A lone phenylalanine stands among the aliphatic, polar and charged residues of the binding site on YabP, a sporulation protein from the Terrabacteria group. The site consists mostly of strands, with a short adjoining loop, and the binder was a nanobody. All structures and binding effects described here were predicted by computation, and none was measured.

Target sequence: MDNRLESVTLISEIKLNDRKKVSLSGLKKLVSFDPEEFVMDTNLGPLVLKGSNLEIVKLDIIDGNLQIKGKINSLVYLDGKDSKKDNGILAKLFK

Starting nanobody: QVQLQESGGGLVQAGGSLRLSCAASGSISRFNIMGWYRQAPGKQRELVAHSIGGSNTDYADSVKGRFTISRDNAKNTVYLQMNSLKPEDTAVYYCNALYARRGYPVDEYWGQGTQVTVSS

Folding the sequences together gives this model.
């Protein structure tokens, strides 16, 4: 009989307020950021946030919490059959 | 190439004060975020404070009102003033810095840590 540890359910939540503030939990890695784009690895997969005048308000690298302010244009998870093409583009940028 | 060096740790009695410093050396003259994490024996490393740029700061609830983070950009150094210290503040304190450039991955740097011990 094997003795396995029970699996831990990973959670990632996003709150978007007034298209001006995003609060995110479940952040595994802040891959890159600038005032127009945040690329993040989350418990639910890679996530890209686009906007303008984006700034970090809060960051906890260990607990995986991040708050961003600015004008929010889009939030897109990258997965499925399109992720190979998107990963190739992102890999060129993040070598 | 980039190195973060903490200093200012030590042994202090409860109610006392310490000032930690973290000096960055190398080719990067300014970081987007500098801050402090800490790790007590048997516990997970936890956020203490961040200086996020300009006057923006963020603190863990457990240290608000007692600790103050500040930067000296000319010296590329971040400080943590720790007042009203308690035995539960005993930990290794780690300096952390993030450098971000358009089109490149975030570079994340950590110091080696400095021991803070608060005796009752």
């Amino acid at each position: 009989m094997d003795n396995r540890l029970e699996s831990v359910t990973l959670i990632s939540e996003i709150k978007l307020n007034d298209r001006k503030k995003v609060s995110l939990s479940g952040l595994k890695k802040l891959v890159s950021f600038d005032p127009e784009e945040f690329v993040m690895d989350t418990n639910l997969g890679p996530l890209v946030l686009k906007g303008s005048n984006l700034e970090i308000v809060k960051l906890d690298i260990i607990d995986g919490n991040l708050q961003i302010k600015g004008k929010i244009n889009s939030l897109v998870y990258l997965d499925g059959k399109d992720s190979k093409k998107d990963n190739g583009i992102l890999a060129k940028l993040f070598k | 190439q980039v190195q973060l060096q903490e200093s200012g740790g030590g042994l202090v009695q409860a109610g006392g004060s310490l000032r930690l410093s973290c000096a960055a050396s190398g080719s990067i003259s300014r970081f987007n975020i500098m801050g402090w994490y800490r790790q007590a024996p048997g516990k997970q490393r936890e956020l203490v404070a961040h200086s996020i740029g300009g006057s923006n700061t963020d603190y863990a609830d457990s240290v608000k009102g007692r600790f103050t983070i500040s930067r000296d950009n000319a010296k590329n150094t971040v400080y943590l003033q720790m007042n009203s210290l308690k035995p539960e503040d005993t930990a290794v304190y780690y300096c952390n810095a993030l450098y971000a450039r358009r089109g490149y991955p975030v570079d994340e740097y950590w110091g080696q840590g400095t021991q803070v011990t608060v005796s009752s």

Residues are numbered sequentially along each chain, not by an antibody scheme. Each variant was made from the baseline, the best design up to that point, and compared with it.

Consider Val106→Trp, which tended to worsen predicted binding. In the binder's CDR3, valine had lain against target Leu30, Val31, Ser32 and Phe33, its backbone hydrogen-bonded to that of Val31. Tryptophan instead touched Lys29 and Val31 and bonded to the Leu30 backbone. The pose shifted, suggesting that the bulky ring did not fit the existing arrangement.

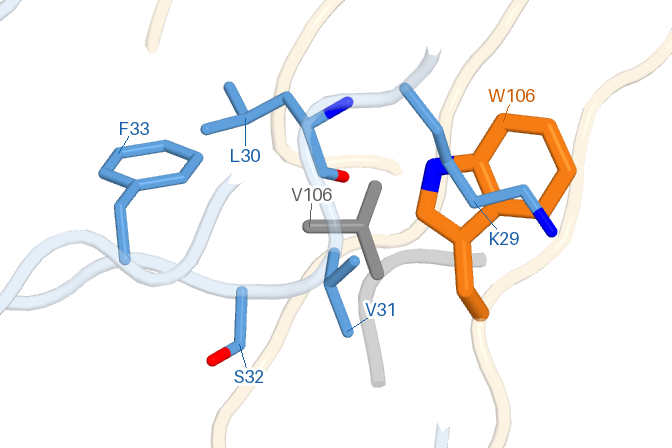
Val106→Trp beside target Lys29 through Phe33, with the old side chain in gray, the new one in orange and target residues in blue. Each close-up shows one of several predicted models, with close polar atoms joined by dashes; the text counts only contacts that most of the models share.

Variant Val106→Ala behaved as a compromised binder in the model. Alanine kept the backbone hydrogen bond to target Val31 but lost valine's packing along the strand. A methyl group was probably too small to cover this surface.

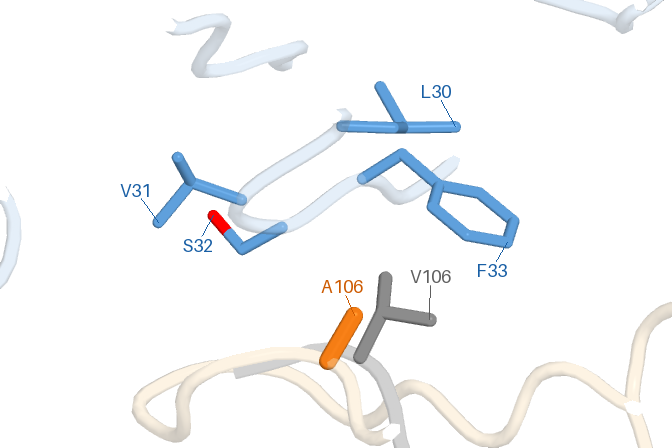
Val106→Ala with target Leu30, Val31, Ser32 and Phe33.

For Asp58→Tyr, predicted binding was higher, and the variant became the baseline. This CDR2 aspartate had only rested against target Lys58, whereas tyrosine also hydrogen-bonded to it. An aromatic ring can shelter a lysine's long hydrocarbon stem, which may have helped. Elsewhere, binder Tyr37 gained a hydrogen bond to the target's Leu59 backbone, and binder Trp110 reached target Ile62.

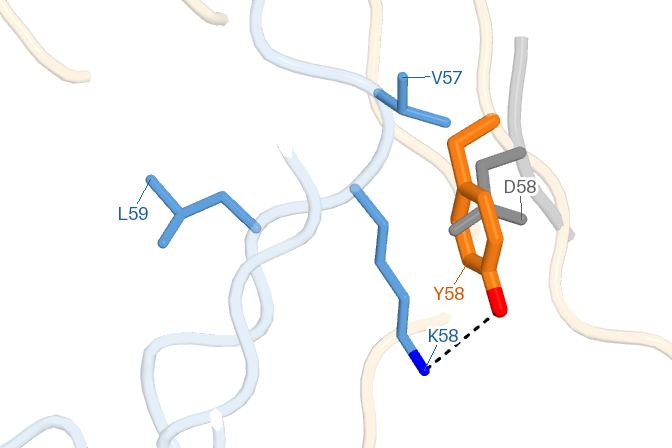
Asp58→Tyr with target Val57, Lys58 and Leu59.

Consider Asn32→Tyr, which left modelled binding about the same. The CDR1 asparagine had touched target Phe33, and tyrosine extended to target Ile56 as well. The added contact brought no evident benefit, and asparagine stayed.

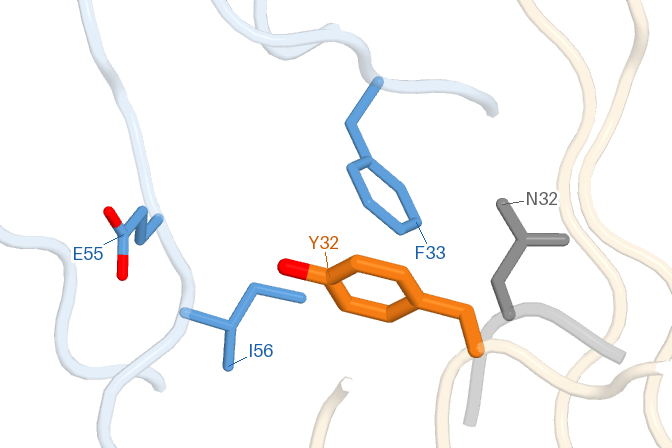
Asn32→Tyr with target Phe33, Glu55 and Ile56.

Variant Val106→Leu was computed to be roughly equivalent to the baseline. Leucine gave up packing against target Val31 and Ser32 but retained Leu30, Phe33 and the backbone bond to Val31. A medium-sized aliphatic group apparently sufficed in this pose, and valine was kept.

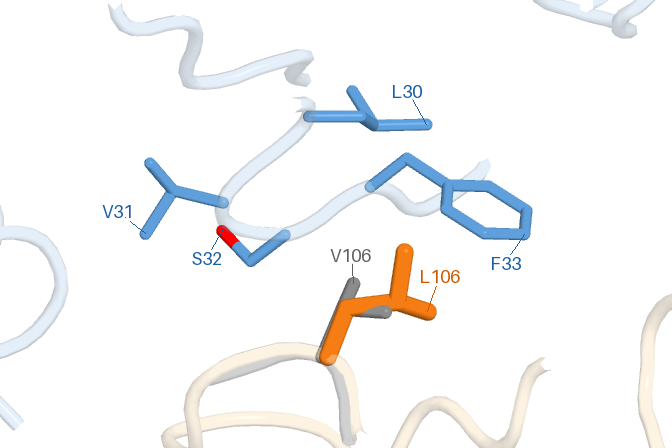
Val106→Leu with target Leu30, Val31, Ser32 and Phe33.

For Ile52→Val, predicted binding rose, and the change was carried forward. Both side chains at this CDR2 position lay against target Ile56, so the contacts did not explain why removing one carbon helped.

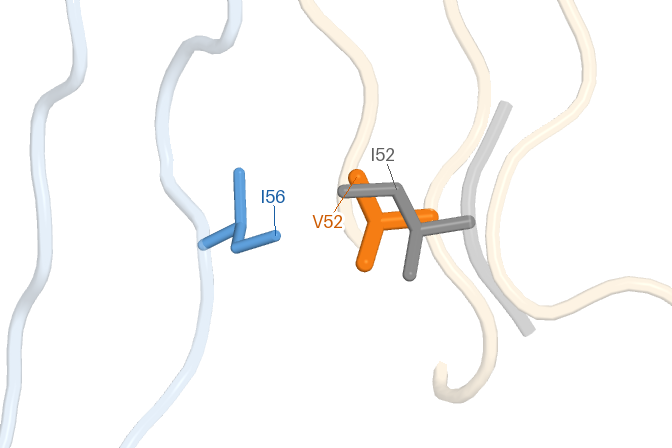
Ile52→Val with target Ile56.

Consider Tyr99→Arg, which made little difference to expected binding. Neither residue at this CDR3 position made lasting contact with the target, although binder Val106 lost touch with target Leu30. The baseline stood.

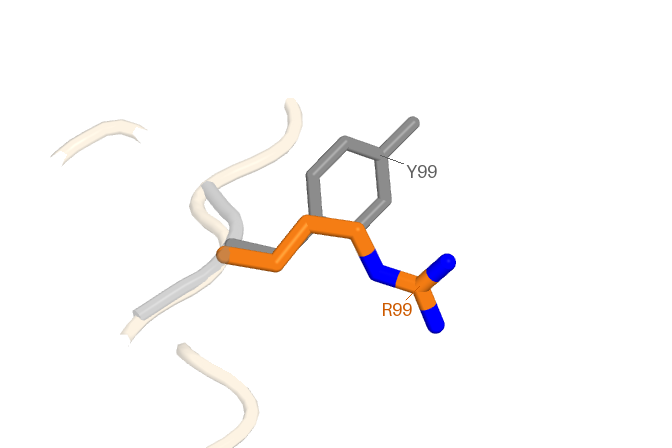
Tyr99→Arg, with no target residue near enough to be drawn.

Variant Ile33→Tyr + His50→Asn + Tyr58→Glu + Glu108→Arg behaved as a severely compromised binder in the model. In CDR1, tyrosine lost isoleucine's contact with target Ile56. Binder Tyr33, Asn50 and Glu58 all hydrogen-bonded to the target's Leu59 backbone, but Asn50 no longer touched target Lys58, and Glu58 no longer bonded to it. Arg108 abandoned target Ile61. Polar bonds seemed a poor substitute for the lost packing, though no single change could be blamed.

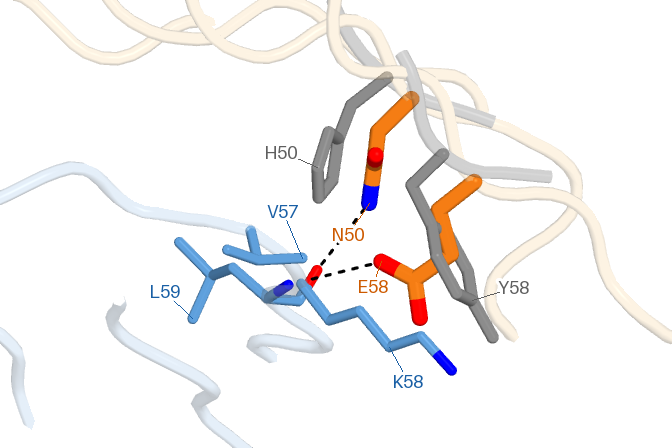
Tyr58→Glu and His50→Asn with target Val57, Lys58 and Leu59.

For Tyr99→Arg + Val106→Trp + Asp107→Glu + Glu108→Leu, predicted binding was higher, and all of these CDR3 changes entered the baseline. Trp106 again traded valine's contacts for target Lys29, Val31 and a bond to the Leu30 backbone. Leu108 replaced a charged group with a hydrophobic one against target Ile61, while positions 99 and 107 remained clear of the target. Binder Ile33 and Val52 gained contact with target Phe33, although binder Tyr58 lost its hydrogen bond.

On earlier baselines, Trp106 alone had been unfavorable and Arg99 neutral. The effect of tryptophan therefore seemed to depend on its surroundings, and the gain could be credited only to the set.

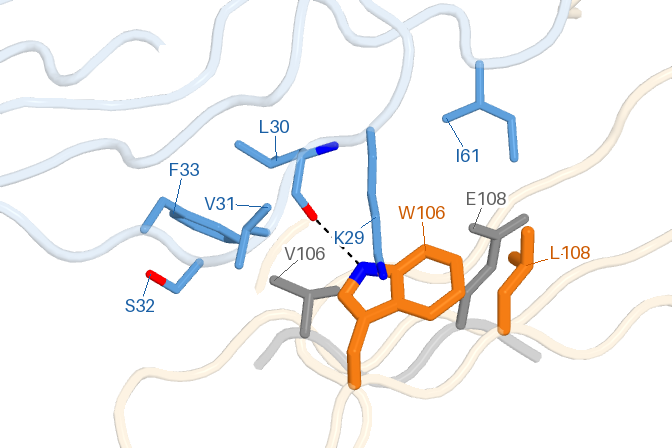
Val106→Trp and Glu108→Leu with target Lys29 through Phe33 and Ile61.

Consider His50→Leu, which sharply worsened predicted binding. The CDR2 histidine had both touched target Leu59 and hydrogen-bonded to its backbone. With leucine, the complex could not be modelled reliably, so its new contacts were unknown. A hydrocarbon side chain cannot make that bond and may have left a backbone polar group without a partner.

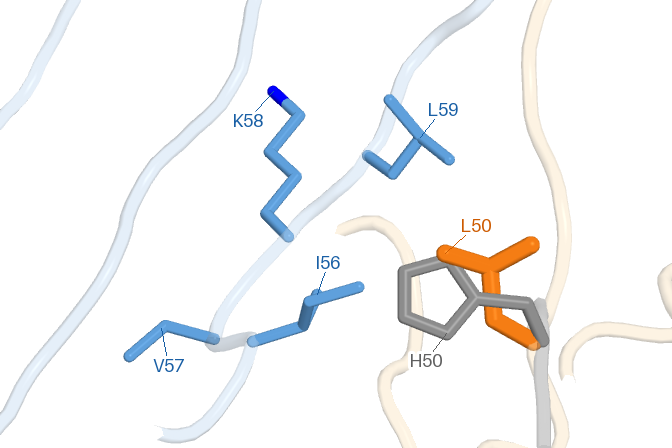
His50→Leu laid onto the earlier design's pose, with target Ile56, Val57, Lys58 and Leu59.

Variant Ile33→Val + Val52→Ile + Tyr58→Asn + Ala100→Lys was computed to be a much poorer binder. Binder Val33 lost target Phe33 and only grazed Ile56 and Leu59. Ile52 exchanged target Phe33 for Val57, while Asn58 still met target Lys58. In CDR3, Lys100 touched target Phe33 but lacked alanine's backbone bond to it and its contact with Leu30. The looser hold around the phenylalanine was a plausible cause, but the changes could not be separated.

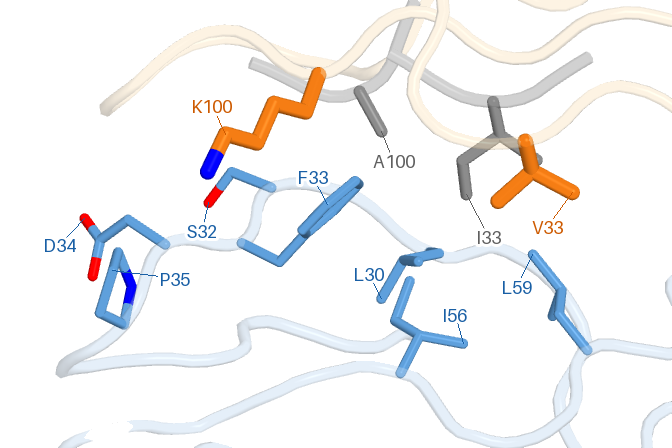
Ala100→Lys and Ile33→Val with target Leu30, Ser32, Phe33, Asp34, Pro35, Ile56 and Leu59.

For Val52→Gly, modelled binding was steady, and valine was retained. Glycine lost the contacts with target Phe33 and Ile56, but binder Asn56, Tyr58 and Ala100 gained contacts with target Ile56, Val57 and Ser32, respectively. These may have compensated for the missing side chain.

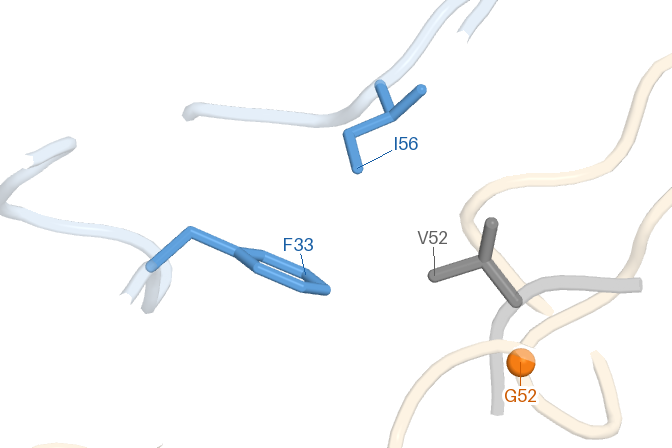
Val52→Gly with target Phe33 and Ile56.

Consider Ala100→Leu, which tended to weaken predicted binding. Leucine still touched target Leu30 and Phe33, but the backbone bond to Phe33 disappeared. So did binder Trp106's bond to target Leu30 and binder Ile33's contacts with target Phe33 and Ile56. Lysine had lost the same Phe33 bond, suggesting that larger side chains held the backbones apart.

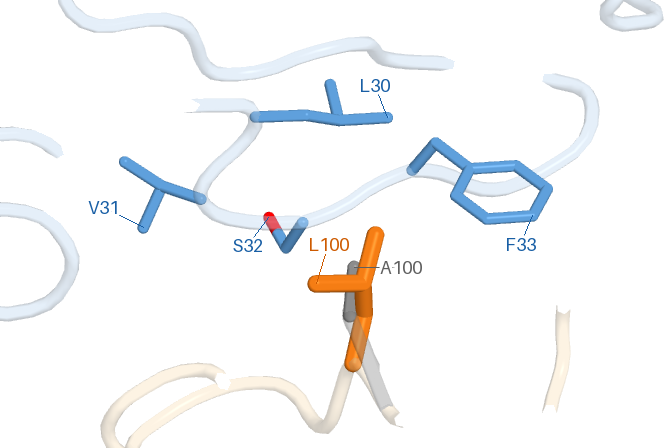
Ala100→Leu with target Leu30, Val31, Ser32 and Phe33.

Variant Ile33→Gly behaved as a weaker binder in the model. Isoleucine had bridged target Phe33 and Ile56, and glycine reached neither. Binder Tyr37 and Trp110 also lost their packing against target Ile61, suggesting that this hydrophobic bridge helped to seat the wider interface.

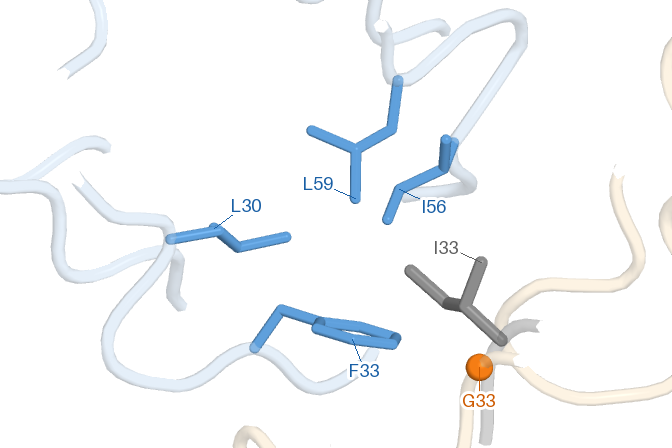
Ile33→Gly with target Leu30, Phe33, Ile56 and Leu59.

For Asn96→Ala, expected binding was essentially unchanged. Asparagine, at the base of CDR3, had only brushed target Ile61, so alanine probably had little to lose by falling short of it. The change was not adopted.

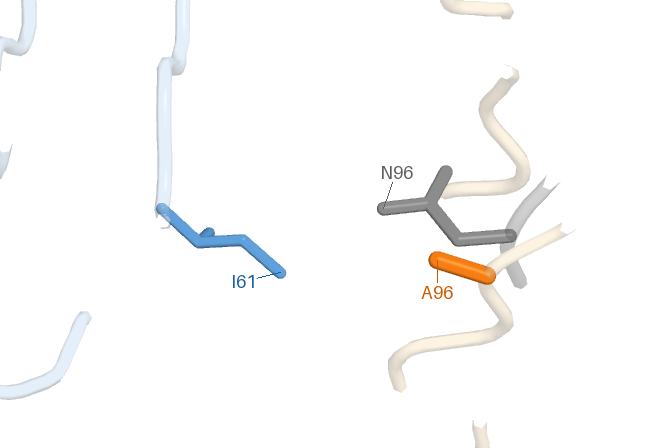
Asn96→Ala with target Ile61.

Consider Asn32→Ile, which left predicted binding much as it was and was also set aside. Isoleucine touched target Phe33 just as asparagine had. Together with the tyrosine variant, this suggested a tolerant position.

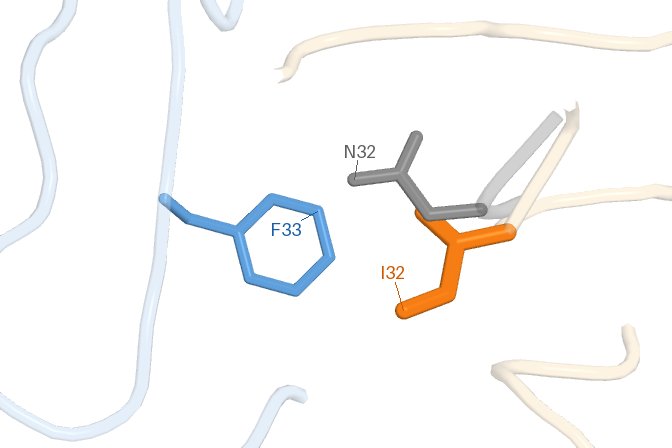
Asn32→Ile with target Phe33.

The best design overall carried Ile52→Val + Asp58→Tyr + Tyr99→Arg + Val106→Trp + Asp107→Glu + Glu108→Leu. It was predicted to bind far better than the starting nanobody, with a confidently modelled interface.

Final nanobody: QVQLQESGGGLVQAGGSLRLSCAASGSISRFNIMGWYRQAPGKQRELVAHSVGGSNTYYADSVKGRFTISRDNAKNTVYLQMNSLKPEDTAVYYCNALRARRGYPWELYWGQGTQVTVSS

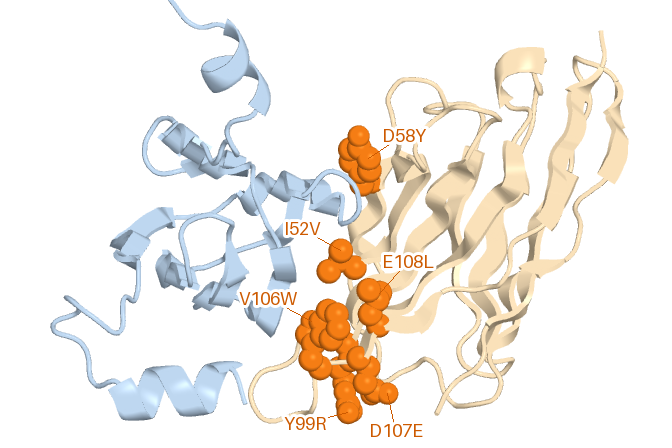
The whole final complex, with the target in pale blue, the binder in pale orange and side chains that differ from the start as orange spheres.

The predictions favored a binder that combined hydrophobic cover with hydrogen bonds to the target's backbone. Around target Phe33 and Ile56, they favored isoleucine at binder position 33 and a small alanine at 100, with valine preferred to isoleucine at 52. Along target Lys58 and Leu59, they favored a hydrogen-bonding histidine at 50 and tyrosine at 58. Position 106 called for a substantial hydrophobic side chain, with tryptophan favored only alongside other CDR3 changes. Target Ile61 and Ile62 were covered by Leu108 and framework Tyr37 and Trp110, and binder Arg102 formed a salt bridge with target Asp34, though none of these was tested alone.

Binder positions 32, 96 and 99 tolerated the replacements tried. The predictions argued against leucine at 50, bulk at 100, and stripping away the hydrophobic side chains at 33 or 106.